Design review of a nanobody against a bacterial toxin

A tryptophan is the most distinctive residue at the site considered here, standing on a helix rich in acidic and aromatic side chains. The target is a bacterial toxin, and the binder is a nanobody (VHH).

Target sequence: MQSMWSSVPSNTYTLAPLAEIDLEEIWFYTFQTWSFAQADNYFRDLLATFEALGAGDRTGRDVDVRPGYLKCPVGSHMVYFRERKDCIEIIRVLHQWQDISQNL

Starting nanobody: QVQLVESGGALVQPGGSLRLSCAASGFTFEYSSMRWYRQAPGKEREWVAGILLSGLDTKYEDSVKGRFTISRDDARNTVYLQMNSLKPEDTAVYYCAKLARNSAGSPEAYWGQGTQVTVSS

Predicted complex (target, then binder):
Amino acid sequence: MQSMWSSVPSNTYTLAPLAEIDLEEIWFYTFQTWSFAQADNYFRDLLATFEALGAGDRTGRDVDVRPGYLKCPVGSHMVYFRERKDCIEIIRVLHQWQDISQNL
Amino acid sequence: QVQLVESGGALVQPGGSLRLSCAASGFTFEYSSMRWYRQAPGKEREWVAGILLSGLDTKYEDSVKGRFTISRDDARNTVYLQMNSLKPEDTAVYYCAKLARNSAGSPEAYWGQGTQVTVSS
């Protein structure tokens, strides 16, 4: 099945289907817990991190239990991604307390 | 219940323009990303464009970049696809879509019934 996003991205990163849902859930949670402004600001921080990872301005660390995956912290979350030929693919954005063996 | 109703499909000449609309209900539209797909005869359904919640980012398939524009009106629970400089290869049924988790926690797409766009002289 084709990804929800094009396999030839116009940007430095792509979002896997679950990552897109993760982002929506994070925005909604932040909005309900804090405010619209906090939700937008945090969401923009996540997007900026994806751009930086794809551009090589930030690097991830290996995920021990998942060969080929990389991770990078942002706020209370961890961004899990894989490197592709021309970009990175954001696989999940999970809260720091989530069990990666069940969610990744 | 997620409901998506596409409209605006028509027969147009090459080089023409068309605006598609997708009316959404049954979920909190402003908190959802929305997408357009298309399916040409004999081909698999393919992603065309996407817009994140509140319009925070948009992305396009390479063959439509610069010609198509996705937008949203959260007050009307509607997503749009403005299609300019249409080509015969844009002929397809166009679908809007929303992703959500199914009961097993996996992504699942909810589709409208689609609207036919035909680009022919």

All structures and outcomes here are computed from predicted complexes and their interfaces, and none is measured. Numbering is sequential along each chain and follows no antibody scheme. Each variant makes one edit to the running best, initially the starting nanobody, which has no reliably predicted placement on the toxin.

1. Arg35Asn, in CDR1, lowers predicted affinity. A long, positively charged side chain gives way to a short, neutral amide. Neither this variant nor the start docks with confidence, so no particular contact can explain the loss. The start remains the running best.

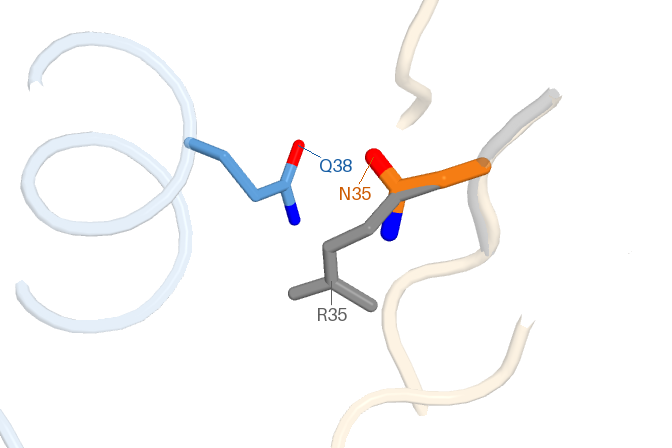
Arg35Asn near target Gln38, with the old binder laid onto the new pose; the old side chain is gray, the new one orange and the target's residues blue. In every panel, a dashed line is a polar contact in that particular model; the text goes by what most predictions agree on, which may be fewer bonds.

2. With Arg35Glu, the binder is expected to bind less avidly. The charge at this CDR1 position is reversed, and the placement remains uncertain. Two unfavorable replacements suggest that arginine's length or charge is useful, though these models cannot identify a partner for it. Arg35 stays.

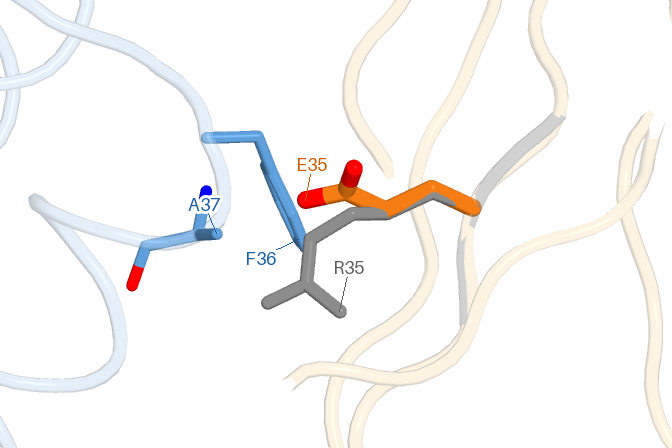
Arg35Glu near target Phe36 and Ala37, with the old binder laid onto the new pose.

3. Ser54Leu, in CDR2, greatly improves predicted binding relative to the running best. The serine design has no dependable pose, whereas this variant settles into one, with leucine against target Trp27 and Phe36. A branched hydrocarbon probably covers these aromatic rings better than a small hydroxyl side chain can. The variant becomes the running best.

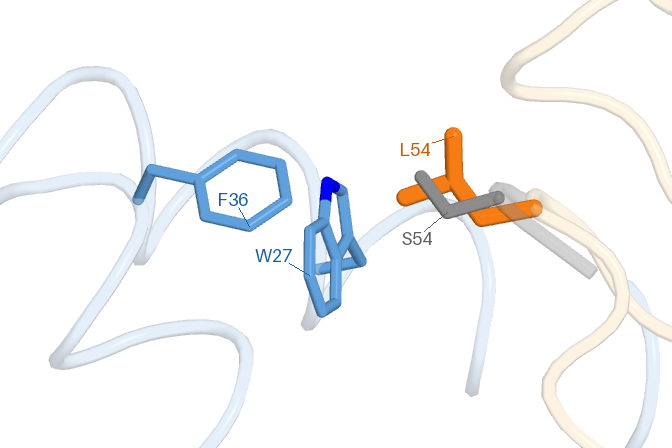
Ser54Leu with target Trp27 and Phe36.

4. With Leu53Tyr applied, modelled binding is sharply reduced. The CDR2 leucine nestles among target Glu24, Trp27 and Phe43, and with tyrosine the complex can no longer be placed reliably. The likely cause is that a long, rigid ring does not fit the space leucine occupies, even with aromatic neighbors. Leu53 stays.

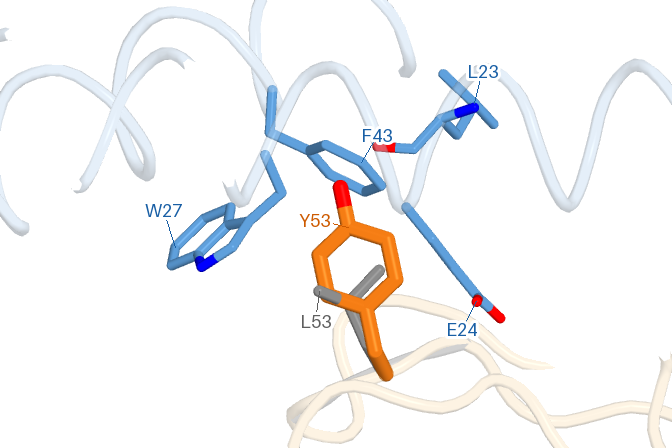
Leu53Tyr laid onto the earlier design's pose, with target Leu23, Glu24, Trp27 and Phe43.

5. Lys59Asn makes essentially no difference to predicted complex formation. The CDR2 lysine lies against target Asn11 and Tyr13 and forms a salt bridge with target Glu51. Asparagine instead hydrogen-bonds to Asn11 and the backbone of Tyr13, while binder Lys65 loses contact with target Ser10. The new bonds may offset what is lost, and the edit is not carried forward.

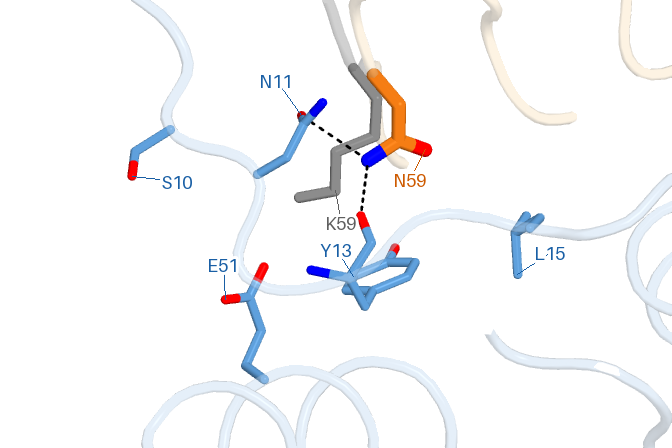
Lys59Asn with target Ser10, Asn11, Tyr13, Leu15 and Glu51.

6. Predicted affinity for Arg35His is compromised. In the running best, this arginine hydrogen-bonds to the backbone of target Leu15 and forms a salt bridge with target Glu20. Histidine touches and hydrogen-bonds to Glu20 but makes neither original interaction, and the salt bridge from binder Lys98 to target Glu24 also disappears. Reach combined with positive charge seems to matter, which would fit the asparagine and glutamate results too. Arg35 is retained.

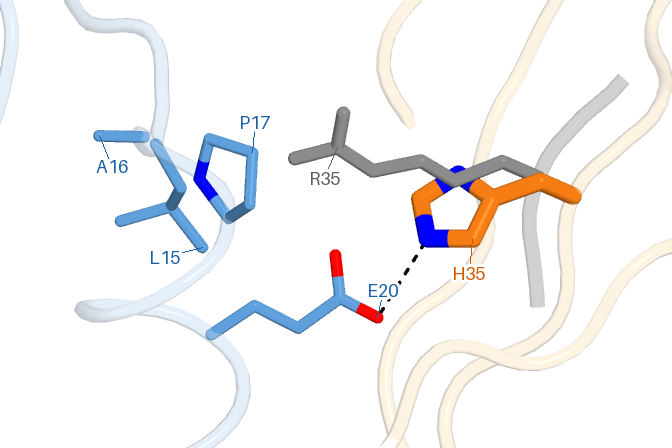
Arg35His with target Leu15, Ala16, Pro17 and Glu20.

7. With Ser33Tyr, the binder is expected to bind far less avidly. The CDR1 serine sits against target Glu20 and makes both side-chain and backbone hydrogen bonds to target Glu24. The tyrosine variant has no trustworthy pose. The binder probably approaches the helix too closely here to admit a large ring, so Ser33 stays.

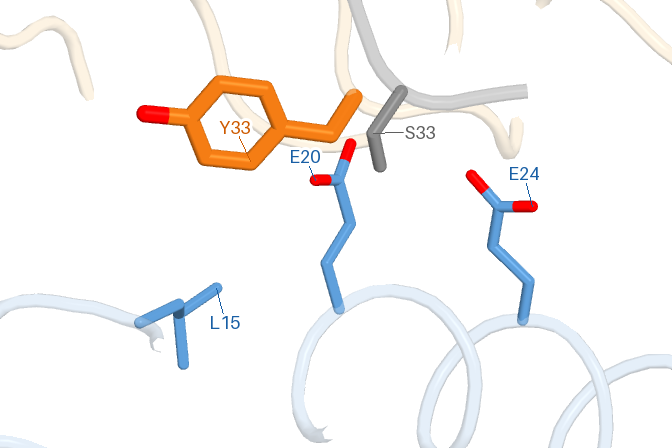
Ser33Tyr with target Leu15, Glu20 and Glu24.

8. Relative to the running best, Pro107Ala improves computed binding. Both residues at this CDR3 position rest on target Pro17 and Leu18, and binder Lys65 loses its contact with target Ser10, so the contacts do not explain the gain. One possibility is that removing proline's backbone constraint lets the loop sit more comfortably. The edit joins Ser54Leu in the running best.

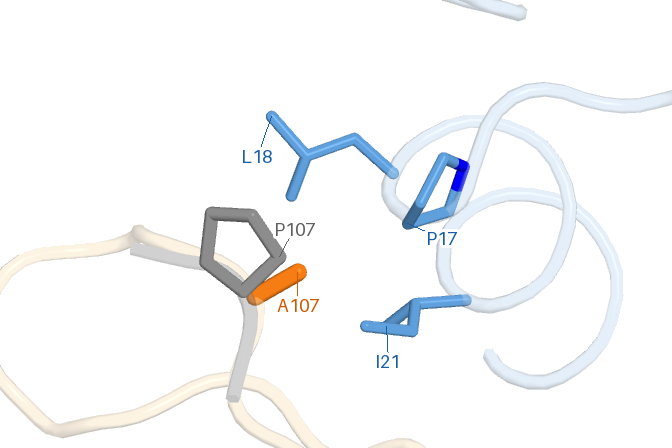
Pro107Ala with target Pro17, Leu18 and Ile21.

9. With Leu56Tyr applied, predicted binding is enhanced. Leucine at this CDR2 position reaches only target Phe43. Tyrosine spreads across target Trp27, Asp40, Phe43, Arg44 and Leu47 and hydrogen-bonds to Trp27 and Asp40. A ring with a polar tip appears well suited to this hydrophobic patch and its polar rim, enough to outweigh binder Leu54 losing contact with target Phe36. This variant becomes the running best.

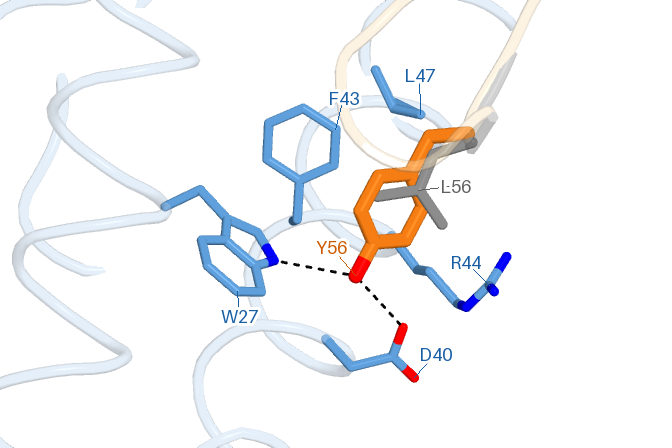
Leu56Tyr with target Trp27, Asp40, Phe43, Arg44 and Leu47.

10. Tyr31Phe has no appreciable consequence for modelled complex formation. Either ring at this CDR1 position lies against target Trp27 and Phe28. The contact seems to depend on the aromatic surface, with little contribution from the hydroxyl. The running best keeps Tyr31.

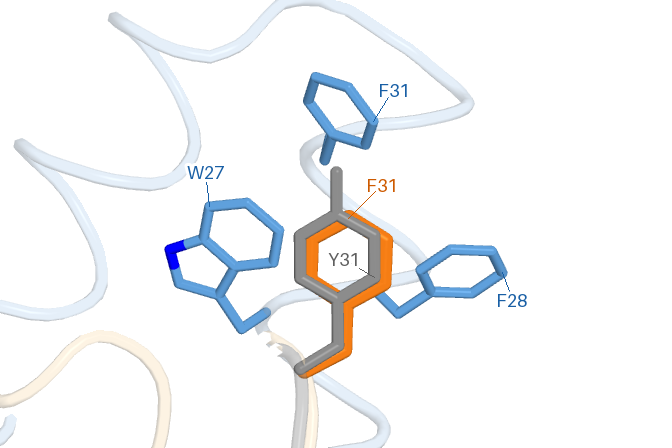
Tyr31Phe with target Trp27, Phe28 and Phe31.

11. Predicted affinity for Asp57Glu is essentially unaltered. Both acids at this CDR2 position hydrogen-bond to target Tyr13, and both sit near the like charge of target Glu51. The longer glutamate adds packing against Tyr13, while binder Arg35 loses its packing against target Glu20. Any charge repulsion presumably persists, and the edit is not kept.

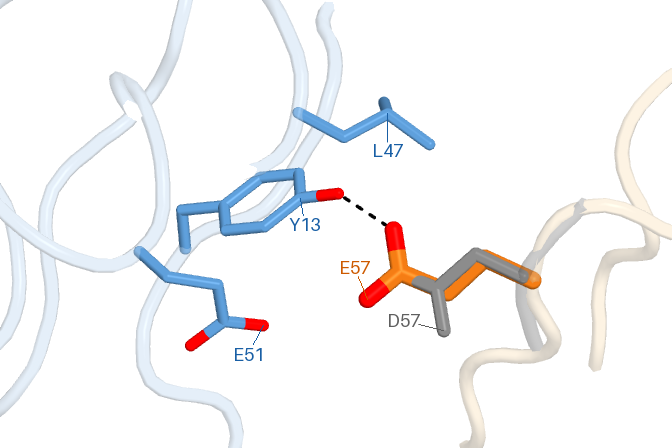
Asp57Glu with target Tyr13, Leu47 and Glu51.

12. With Tyr56Gly, the binder is predicted to hold the target far less tightly. Tyrosine's broad packing and its hydrogen bonds to target Trp27 and Asp40 vanish, leaving glycine just grazing target Arg44 and Leu47. Binder Leu52 also comes away from target Phe43. Binder Leu54 picks up Phe43 and a backbone hydrogen bond to Arg44, and binder Asp57 leans on target Tyr13, but these adjustments apparently cannot replace the ring. Tyr56 stays.

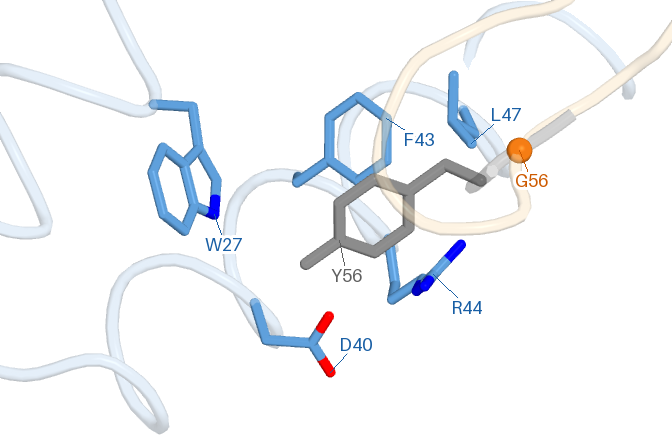
Tyr56Gly with target Trp27, Asp40, Phe43, Arg44 and Leu47.

13. Ser106Val does essentially nothing to computed binding. Serine and valine alike only brush target Leu18 from this CDR3 position. Added hydrophobicity probably earns little when the side chain is too peripheral to be buried. The running best is unchanged.

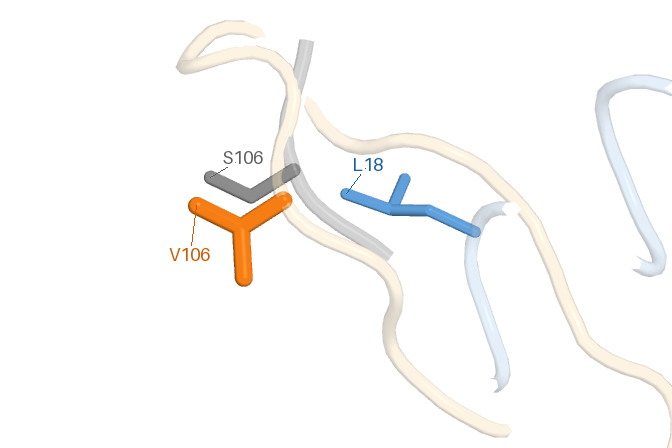
Ser106Val with target Leu18.

14. With Lys59Phe applied, predicted binding is maintained. Phenylalanine keeps lysine's packing against target Asn11 and Tyr13 and adds target Leu15, but gives up the salt bridge to target Glu51. Binder Leu54 also regains target Phe36. Taken with Lys59Asn, this suggests that the salt bridge can be traded for either hydrogen bonds or nonpolar contact. The edit is not carried forward.

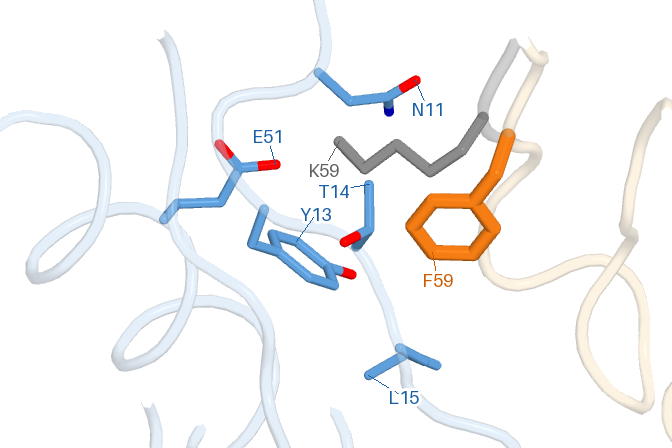
Lys59Phe with target Asn11, Tyr13, Thr14, Leu15 and Glu51.

15. Ser32Asn brings neither a clear gain nor a clear loss in modelled complex formation. Both side chains at this CDR1 position make only glancing contact with target Glu24. Unlike its binder neighbor Ser33, the residue appears to contribute little to the interface. Ser32 is kept.

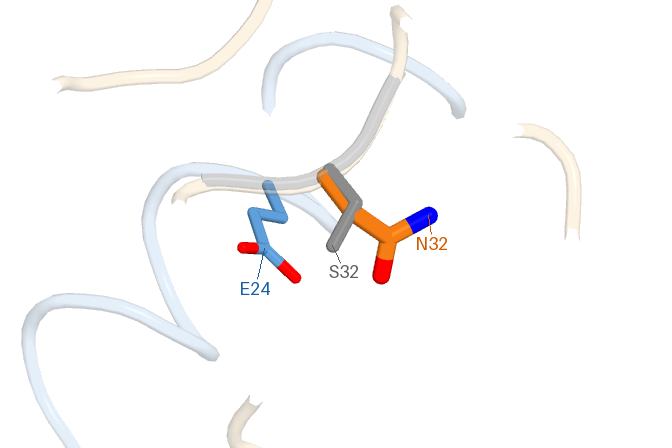
Ser32Asn with target Glu24.

16. Predicted affinity for Tyr56Trp is lower. Tryptophan covers the same target residues as tyrosine, namely Trp27, Asp40, Phe43, Arg44 and Leu47, but lacks the hydrogen bonds to Trp27 and Asp40. Binder Leu52 also loses target Phe43. Aromatic bulk alone therefore seems insufficient, and tyrosine's hydroxyl and narrower shape probably both help. Tyr56 remains.

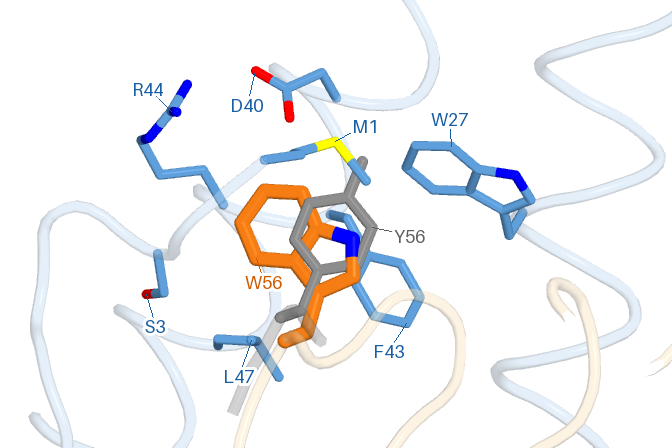
Tyr56Trp with target Trp27, Asp40, Phe43, Arg44 and Leu47, along with Met1 and Ser3.

17. With Leu99Asn, the binder is expected to bind much as before. Asparagine preserves the CDR3 leucine's contacts with target Pro17 and Ile21 and adds a hydrogen bond to target Glu20, while binder Arg35 loses its packing against that glutamate. The polar gain may balance the reduced nonpolar surface. The running best keeps Leu99.

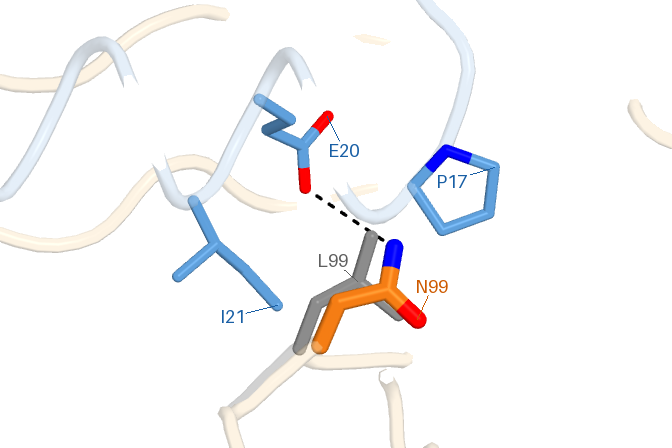
Leu99Asn with target Pro17, Glu20 and Ile21.

18. Relative to the running best, Asp57Trp reduces predicted binding. Tryptophan keeps a hydrogen bond to target Tyr13, removes the like charge near target Glu51 and adds contact with target Leu15 and Leu47. These changes look favorable and do not account for the loss, although the large ring may carry a cost in strain or lost solvation. Asp57 stays.

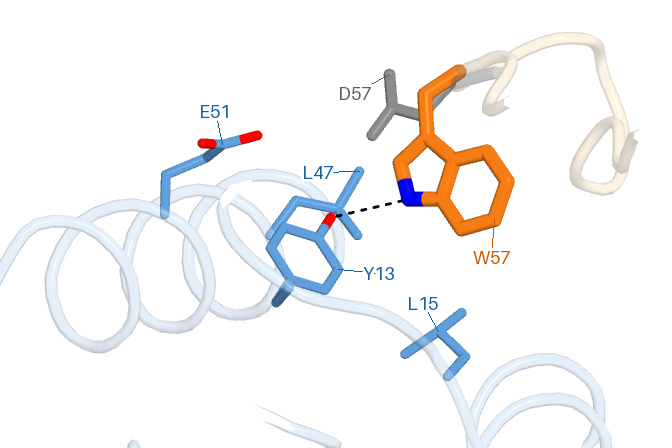
Asp57Trp with target Tyr13, Leu15, Leu47 and Glu51.

The best design of the series is Ser54Leu + Leu56Tyr + Pro107Ala, reached in variant 9. Its predicted binding is far better than that of the start, and its interface is modelled with confidence.

Final nanobody: QVQLVESGGALVQPGGSLRLSCAASGFTFEYSSMRWYRQAPGKEREWVAGILLLGYDTKYEDSVKGRFTISRDDARNTVYLQMNSLKPEDTAVYYCAKLARNSAGSAEAYWGQGTQVTVSS

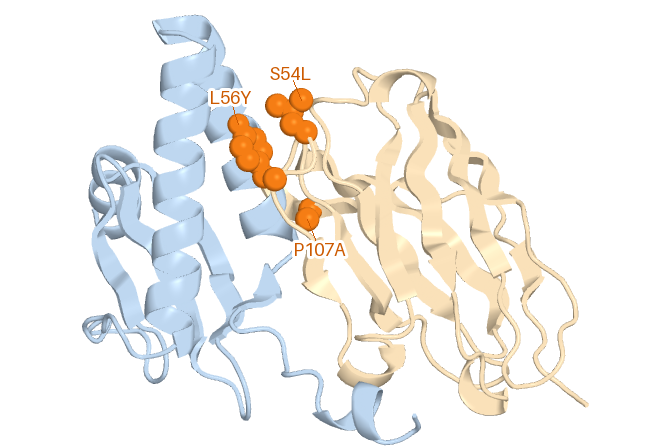
The whole final complex, with the target pale blue, the binder pale orange and the side chains that differ from the start as orange spheres.

The predictions favor a binder whose CDR2 covers the target's hydrophobic surface around Trp27, Phe43 and Leu47. Binder leucines at 52, 53 and 54 supply nonpolar contact, with leucine strongly preferred over serine at 54. At binder position 56, tyrosine ranks above leucine, tryptophan and glycine, probably because it combines broad packing with hydrogen bonds to target Trp27 and Asp40. From CDR1, either tyrosine or phenylalanine at 31 serves against target Trp27 and Phe28.

Along the acidic stretch of the target helix, the models favor a small hydrogen-bonding serine at binder position 33, facing target Glu24, and arginine at 35, reaching target Glu20 and the Leu15 backbone. In CDR3, alanine is preferred to proline at 107, beside target Pro17 and Leu18. The final model also has binder Arg101 forming salt bridges with target Asp22 and Glu25, and framework Tyr60 and Lys65 meeting the target loop from Val8 to Asn11. No variant tests these positions or binder Leu52.

Binder positions 32, 59, 99 and 106 tolerate the replacements tried without a predicted gain, and 57 accepts either acid. The edits to avoid, according to the predictions, are tyrosine at 33 or 53, glycine at 56, tryptophan at 56 or 57, and asparagine, glutamate or histidine in place of Arg35.